Nanobody mutations against a RelE/StbE family toxin

The target is an mRNA interferase toxin of the RelE/StbE family, from a type II toxin-antitoxin system of Candidatus Beckwithbacteria. The sequence shown may be just one domain.

Target: MTGKTVKIEFSSAFSRHLKKLNPQIRKKLPALMVIFSGDPFHRRLKTHKLTGKLKDKYTFSLAPNLRIVFTFIDNNQTALFIDIGAHNQVYR

The site combines the target's strand residues K7, I8 and F10 with a largely nonpolar helical surface that includes L18, L29, P30, A31, M33 and V34. Its loops contribute T5, V6, D39 and H42. The binder is a 116-residue nanobody with binding loops CDR1, CDR2 and CDR3, numbered sequentially rather than by an antibody scheme.

Starting design: QLQLVESGGGLVQAGGSMRLSCAASGSISGYAMGWHRQAPGKQRELVAAIVLEFAFYDDSVKGRFTISRDNTKNTVYLQMNSLKVEDTAVYYCARFTGGDGSASYWGQGTQVTVSS

Structure prediction before any mutation:
């Protein structure tokens, strides 16, 4: 699903994780959010769907060992960011 | 169909300040919005972008320019301080639609001319 512009919203949990993030990593987020808002499946994001207990959720790369978990709401018009964490922590 | 109208451009002396406004005909809440500029003989380049409260700036304007938005007025702003002659360009407001930085909604542009 390419070229689909989406709105972005943060859950309260995501906002709490964002505040604890290393400032150097947090500085990468604005540029990635611009890319994501234009196409959540842009190749640079390495977006993929999660399985198991996290079905209906997706993840994309913020940094080599750090991912953002999101889901689509409002008939796929909005992406809700719900979690940030290291690869093994995001799947817990 | 979203329409974007820029205003606030004009002539300013180097070292001066100027604020650009971009009025949108519809909601911009949650969308990535930005300012591009195009100087004579150059390609259009991204100057600043904003998604929610998060802003991104080209290195040439960091510390001098500030992008902001007012979702209740459907307006995006670019505050430009410490202006240089090199900042002379037509400034365009855009809503981003592609992940490659492309936009499908552009304003007509507003001229900023910085004199020495």
């Amino acid at each position: 699903m390419t070229g689909k512009t989406v709105k972005i919203e943060f859950s309260s949990a995501f906002s709490r994780h964002l505040k604890k993030l290393n400032p150097q990593i947090r500085k990468k987020l604005p540029a990635l959010m611009v890319i994501f808002s234009g196409d959540p499946f842009h190749r640079r994001l390495k977006t993929h769907k999660l399985t198991g207990k996290l079905k209906d959720k997706y993840t994309f790369s913020l940094a080599p060992n750090l991912r953002i978990v999101f889901t689509f709401i409002d008939n796929n018009q909005t992406a809700l960011f719900i979690d940030i964490g290291a690869h093994n922590q995001v799947y817990r | 169909q979203l329409q974007l109208v820029e205003s606030g451009g004009g002539l300013v002396q180097a070292g001066g300040s100027m604020r650009l406004s971009c009025a949108a005909s519809g909601s911009i809440s949650g969308y990535a919005m930005g300012w591009h500029r195009q100087a004579p003989g150059k390609q259009r380049e991204l100057v600043a972008a904003i998604v929610l409260e998060f802003a991104f700036y080209d290195d040439s304007v960091k510390g001098r320019f500030t992008i902001s938005r007012d979702n209740t007025k459907n307006t995006v702003y670019l505050q430009m301080n410490s202006l240089k002659v090199e900042d002379t360009a037509v400034y365009y407001c855009a809503r981003f639609t592609g992940g490659d930085g492309s936009a499908s909604y552009w304003g007509q542009g507003t001229q900023v001319t910085v004199s020495s």

All structures and effects on binding here are a prediction model's estimates, presumably reasonable but not measured.

1. Q: What do the binder mutations F56→A in CDR2 and T97→L in CDR3 do to the starting design? A: Predicted binding is essentially unchanged. F56 rests against the target's A31, whereas the small alanine only grazes target P30. At 97, leucine trades threonine's faint contacts for packing against target G3. Elsewhere, binder Y31 and L52 lose their packing with target V6 and M33, respectively. Gains and losses may cancel, and the starting design remains the running best.

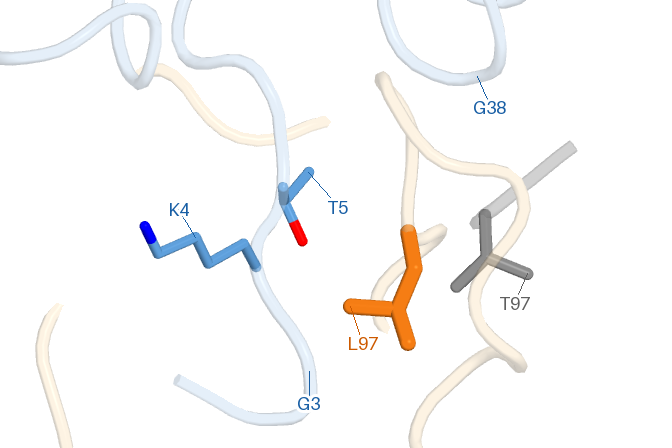
T97→L is shown with the old side chain in gray, the new one in orange, and target G3, K4, T5 and G38 in blue. Here and below, any dashes link polar atoms that lie close in one sampled model; the text goes by what most predictions agree on, which may be fewer bonds.

2. Q: How does Y31→F in CDR1 fare? A: The predicted effect is neutral, so the tyrosine stays. Both rings lie against the target's T5, V6 and K7. Phenylalanine lacks only the hydroxyl, which suggests that the ring does the work here.

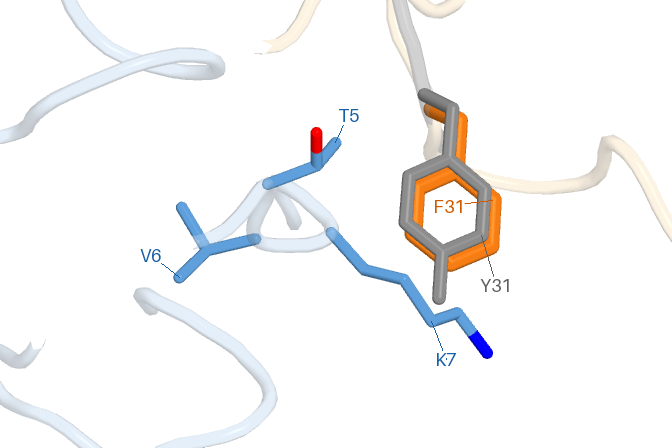
Y31→F appears beside target T5, V6 and K7.

3. Q: What follows from G99→S in CDR3? A: Computed binding stays about level, and the mutation is not kept. Glycine brushes the target's I35, G38, D39 and H42, while serine brushes only I35 and H42. A small side chain seems tolerated without gaining any firm contact.

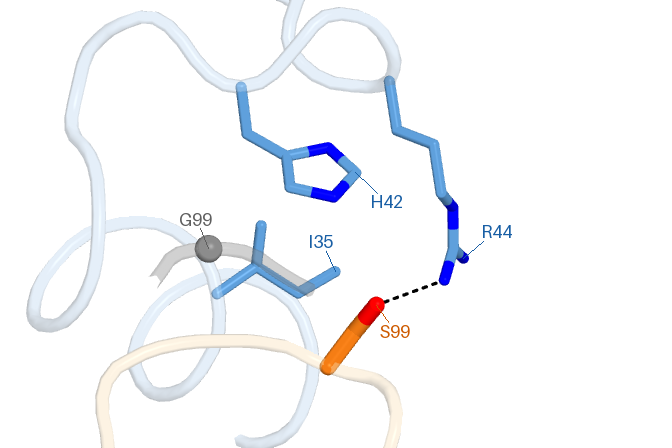
G99→S is drawn near target I35, H42 and R44, with the old binder overlaid on the new pose.

4. Q: What is the effect of F96→I in CDR3? A: Predicted binding is improved, and this variant becomes the running best. Phenylalanine presses on the target's V34, whereas isoleucine only skims T5 and V34, so the contacts alone do not explain the gain. A smaller hydrophobic residue may let the surrounding loops settle more easily.

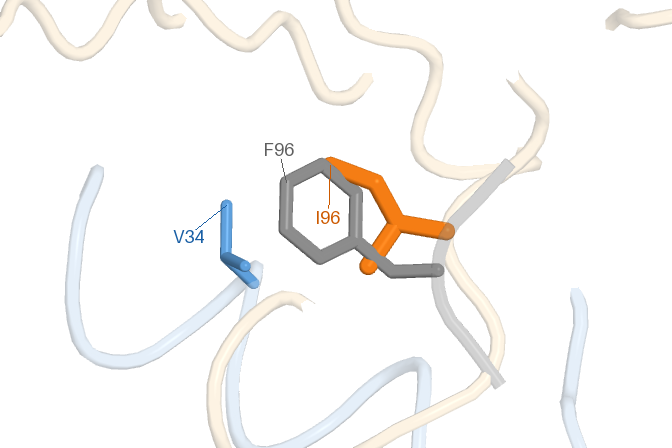
F96→I is shown next to target V34.

5. Q: What happens when G98→D and G99→L are combined in CDR3? A: The pair is computed to be unfavorable and is dropped. The glycines lightly touch target V34, I35 and G38. The variant docks differently, with L99 against target A31 and L32, and D98 just reaching A31. Larger side chains may restrict a flexible loop, but neither mutation can be singled out.

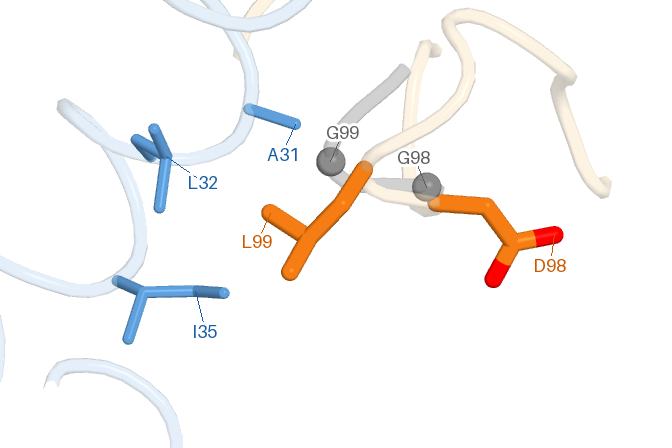
G98→D and G99→L appear with target A31, L32 and I35, the old binder overlaid on the new pose.

6. Q: How does the design respond to L52→P in CDR2? A: The predicted effect is strongly negative, so leucine stays. L52 nestles among the target's I8, F10 and M33, bridging strand and helix. With proline, the model cannot place the binder reliably. Proline probably both fails to fill this hydrophobic patch and constrains the loop backbone.

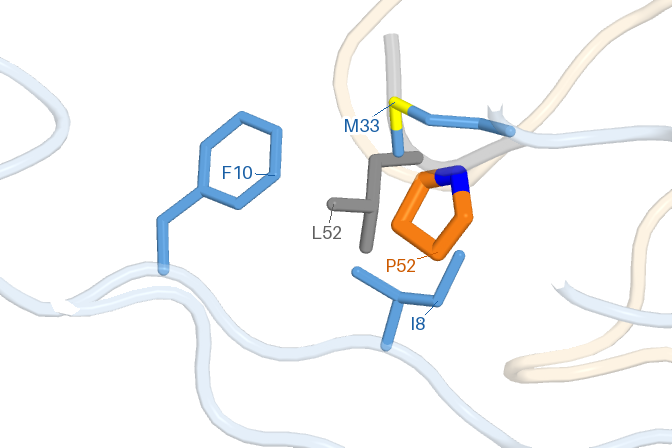
L52→P is shown among target I8, F10 and M33.

7. Q: What does Y31→H in CDR1 do? A: Predicted binding is sharply reduced, and the running best stands. Tyrosine's packing along target T5, V6 and K7 disappears, and the binder adopts another orientation in which histidine merely grazes target V34. Since phenylalanine is tolerated, histidine's ring is plausibly too small or too polar.

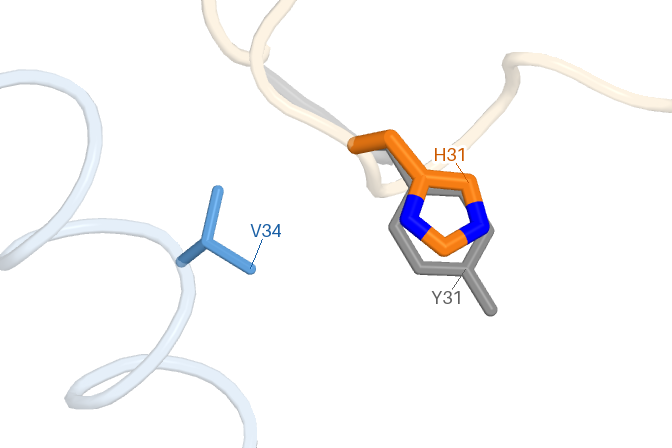
Y31→H is drawn with target V34, the old binder overlaid on the new pose.

8. Q: What comes of F56→Y in CDR2 together with S102→D in CDR3? A: The predicted effect is positive, and both mutations enter the running best. F56 only skims target P30 and A31 at this stage, whereas tyrosine sits firmly against them. Neither residue at 102 makes a lasting target contact. However, CDR3 gains hydrogen bonds elsewhere: a backbone bond between binder T97 and target T5, and a bond between binder D100 and target H42. Closer packing, an indirect effect on CDR3, or both could be responsible.

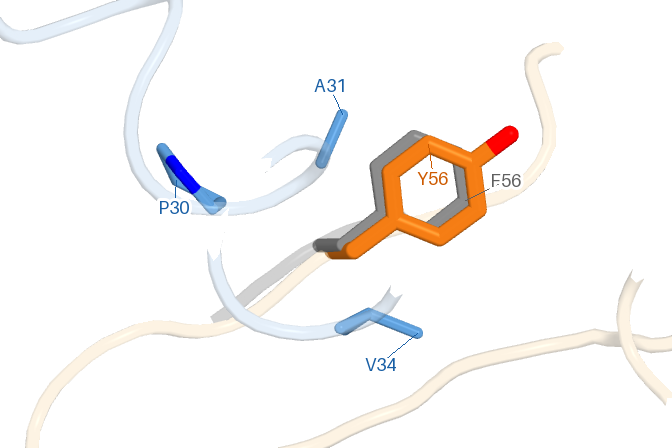
F56→Y appears beside target P30, A31 and V34.

9. Q: How do G30→N and Y31→S in CDR1 fare together? A: They are computed to be highly unfavorable, and neither is kept. In the running best, G30 forms a backbone-to-backbone hydrogen bond with target I8, while Y31 covers target T5, V6 and K7. The variant has no dependable docking geometry. Losing glycine's flexibility or losing the ring could each account for this.

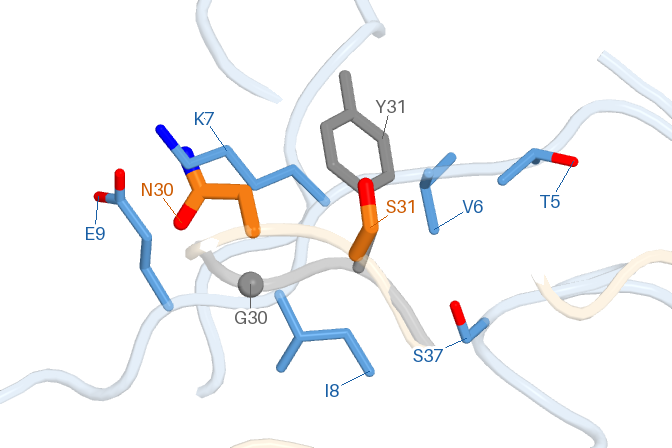
G30→N and Y31→S are overlaid on the earlier design's pose, near target T5 through E9 and S37.

10. Q: What does Y31→S do alone? A: Predicted binding is greatly reduced, so Y31 is retained. Serine is presumably too short and polar to replace the ring against target T5, V6 and K7, and the binder's placement becomes uncertain. This mutation is enough to cause a large loss, so trial 9 says little about G30→N.

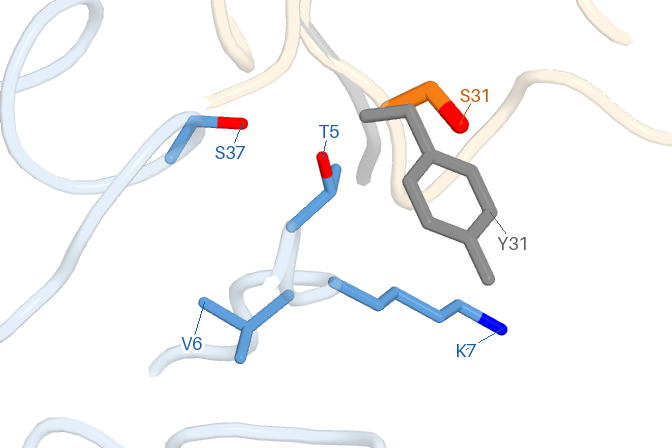
Y31→S is overlaid on the earlier design's pose, beside target T5, V6, K7 and S37.

11. Q: What is the result of Y56→V in CDR2? A: The mutation is computed to be favorable and joins the running best. Valine keeps tyrosine's packing against target P30 and A31 and adds V34. Its compact, branched shape may fit this nonpolar helical face more snugly than a long aromatic side chain does.

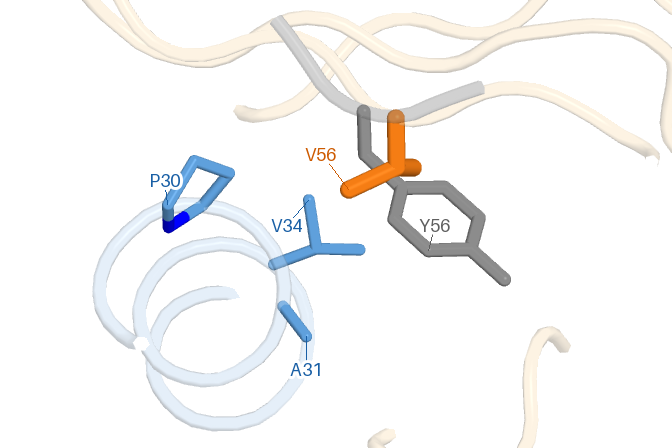
Y56→V is shown with target P30, A31 and V34.

12. Q: What happens with V51→T in CDR2 plus G99→A in CDR3? A: The predicted effect is very negative, and both are discarded. V51 lies against target M33 and V34, while G99 has only glancing contacts. The variant yields no trustworthy complex. Threonine would put a hydroxyl on a hydrophobic surface, and position 99 tolerates serine in trial 3, so V51→T is the likelier cause, though it is not tested alone.

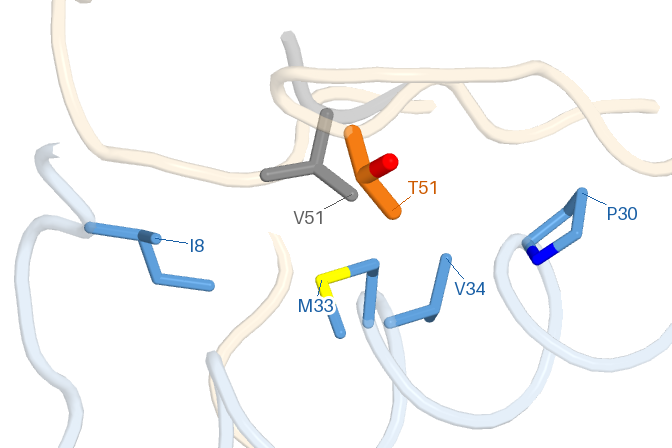
V51→T is overlaid on the earlier design's pose, among target I8, P30, M33 and V34.

13. Q: How does A49→V in CDR2 affect the design? A: Predicted binding falls steeply, so alanine stays. A49 already sits against the target's V34, and with valine the model finds no convincing arrangement. There is probably no room for the extra methyl groups, however hydrophobic the surroundings.

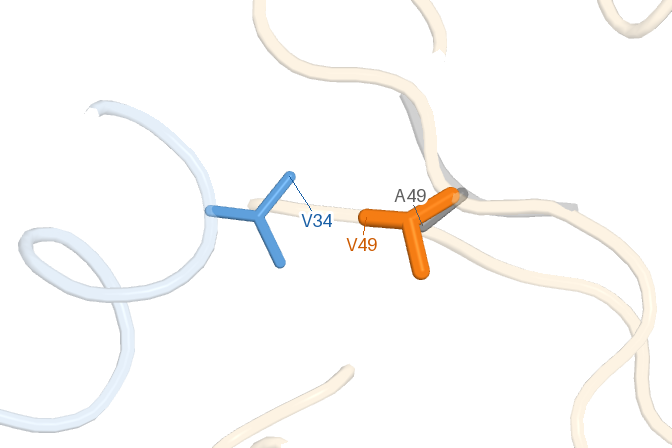
A49→V is overlaid on the earlier design's pose, next to target V34.

14. Q: What do G30→V in CDR1 and G98→N in CDR3 do together? A: The combination is computed to be strongly unfavorable and is set aside. G30 hydrogen-bonds to the backbone of target I8, and G98 lightly touches target T5, G38 and D39. Without these glycines, the binder cannot be positioned with confidence. Either site may need glycine's small size or backbone freedom, but their effects cannot be separated.

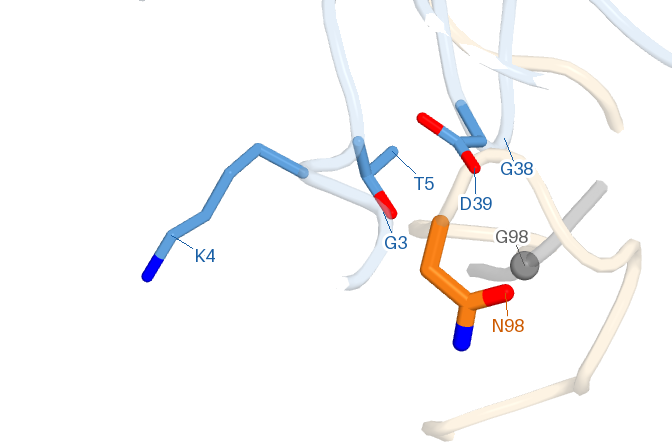
G98→N is overlaid on the earlier design's pose, near target G3, K4, T5, G38 and D39.

15. Q: What follows from F54→Y in CDR2? A: Predicted binding is much reduced, and phenylalanine is kept. F54 occupies a hydrophobic pocket formed by target F10, L18, L29, P30 and M33. Tyrosine instead contacts F10, S15 and L18, hydrogen-bonding to S15. The binder shifts, its V51 and V56 lose their packing with target V34, and its T97 loses the bond to target T5. Accommodating the hydroxyl apparently costs more than the new hydrogen bond returns.

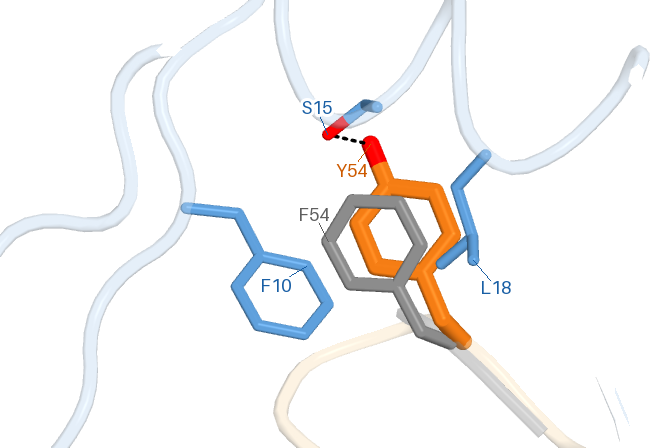
F54→Y is drawn with target F10, S15 and L18, the old binder overlaid on the new pose.

16. Q: How does F54→L in CDR2 fare? A: The predicted effect is heavily negative, leaving the running best as it is. With leucine replacing the ring that spans target F10, L18, L29, P30 and M33, no reliable binding mode emerges. Taken with the tyrosine result, this suggests that the pocket needs a large, flat side chain as well as a nonpolar one.

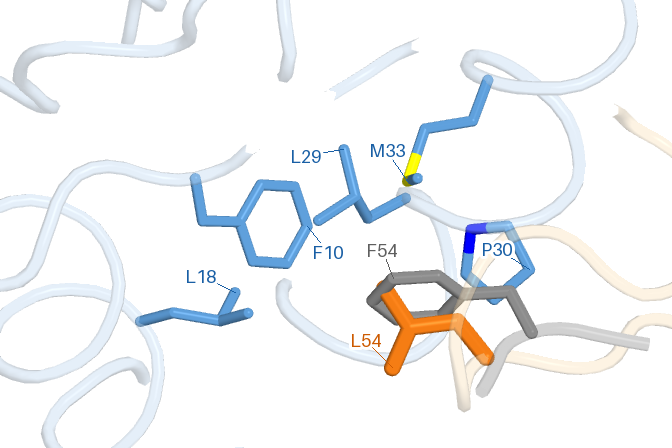
F54→L is shown among target F10, L18, L29, P30 and M33.

The overall best is the design from trial 11. It differs from the start by F56→V, F96→I and S102→D, its predicted binding is far better, and its interface is modelled with confidence.

Final design: QLQLVESGGGLVQAGGSMRLSCAASGSISGYAMGWHRQAPGKQRELVAAIVLEFAVYDDSVKGRFTISRDNTKNTVYLQMNSLKVEDTAVYYCARITGGDGDASYWGQGTQVTVSS

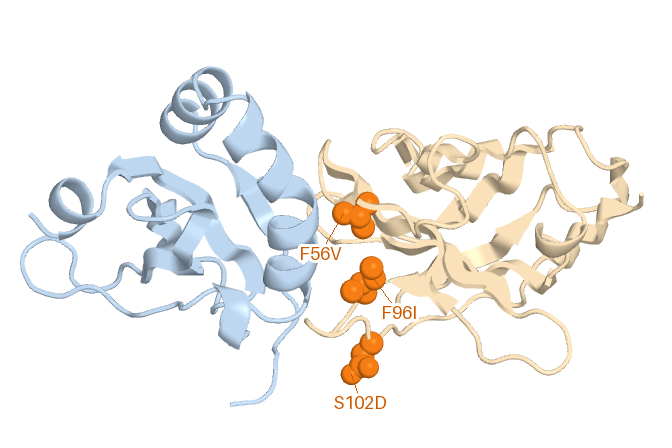
The final complex has the target in pale blue, the binder in pale orange, and the side chains that differ from the start as orange spheres.

Against this target, the predictions favor a closely fitted, hydrophobic CDR2. That means phenylalanine at 54 in the pocket, leucine at 52 against target I8 and F10, and alanine at 49, valine at 56 and probably valine at 51 around target V34. In CDR1, they favor tyrosine or phenylalanine at 31 over target T5, V6 and K7. Glycine at 30, whose backbone bonds to target I8, is prudent to keep, although it is never mutated alone. In CDR3, they prefer isoleucine to phenylalanine at 96, and the best design has hydrogen bonds from T97 and D100 to target T5 and H42. The separate contribution of binder D102 is unknown.

The predictions argue against extra bulk at binder position 49, proline at 52, tyrosine or leucine at 54, and histidine or serine at 31. Less certainly, they also argue against replacing the glycine at 98.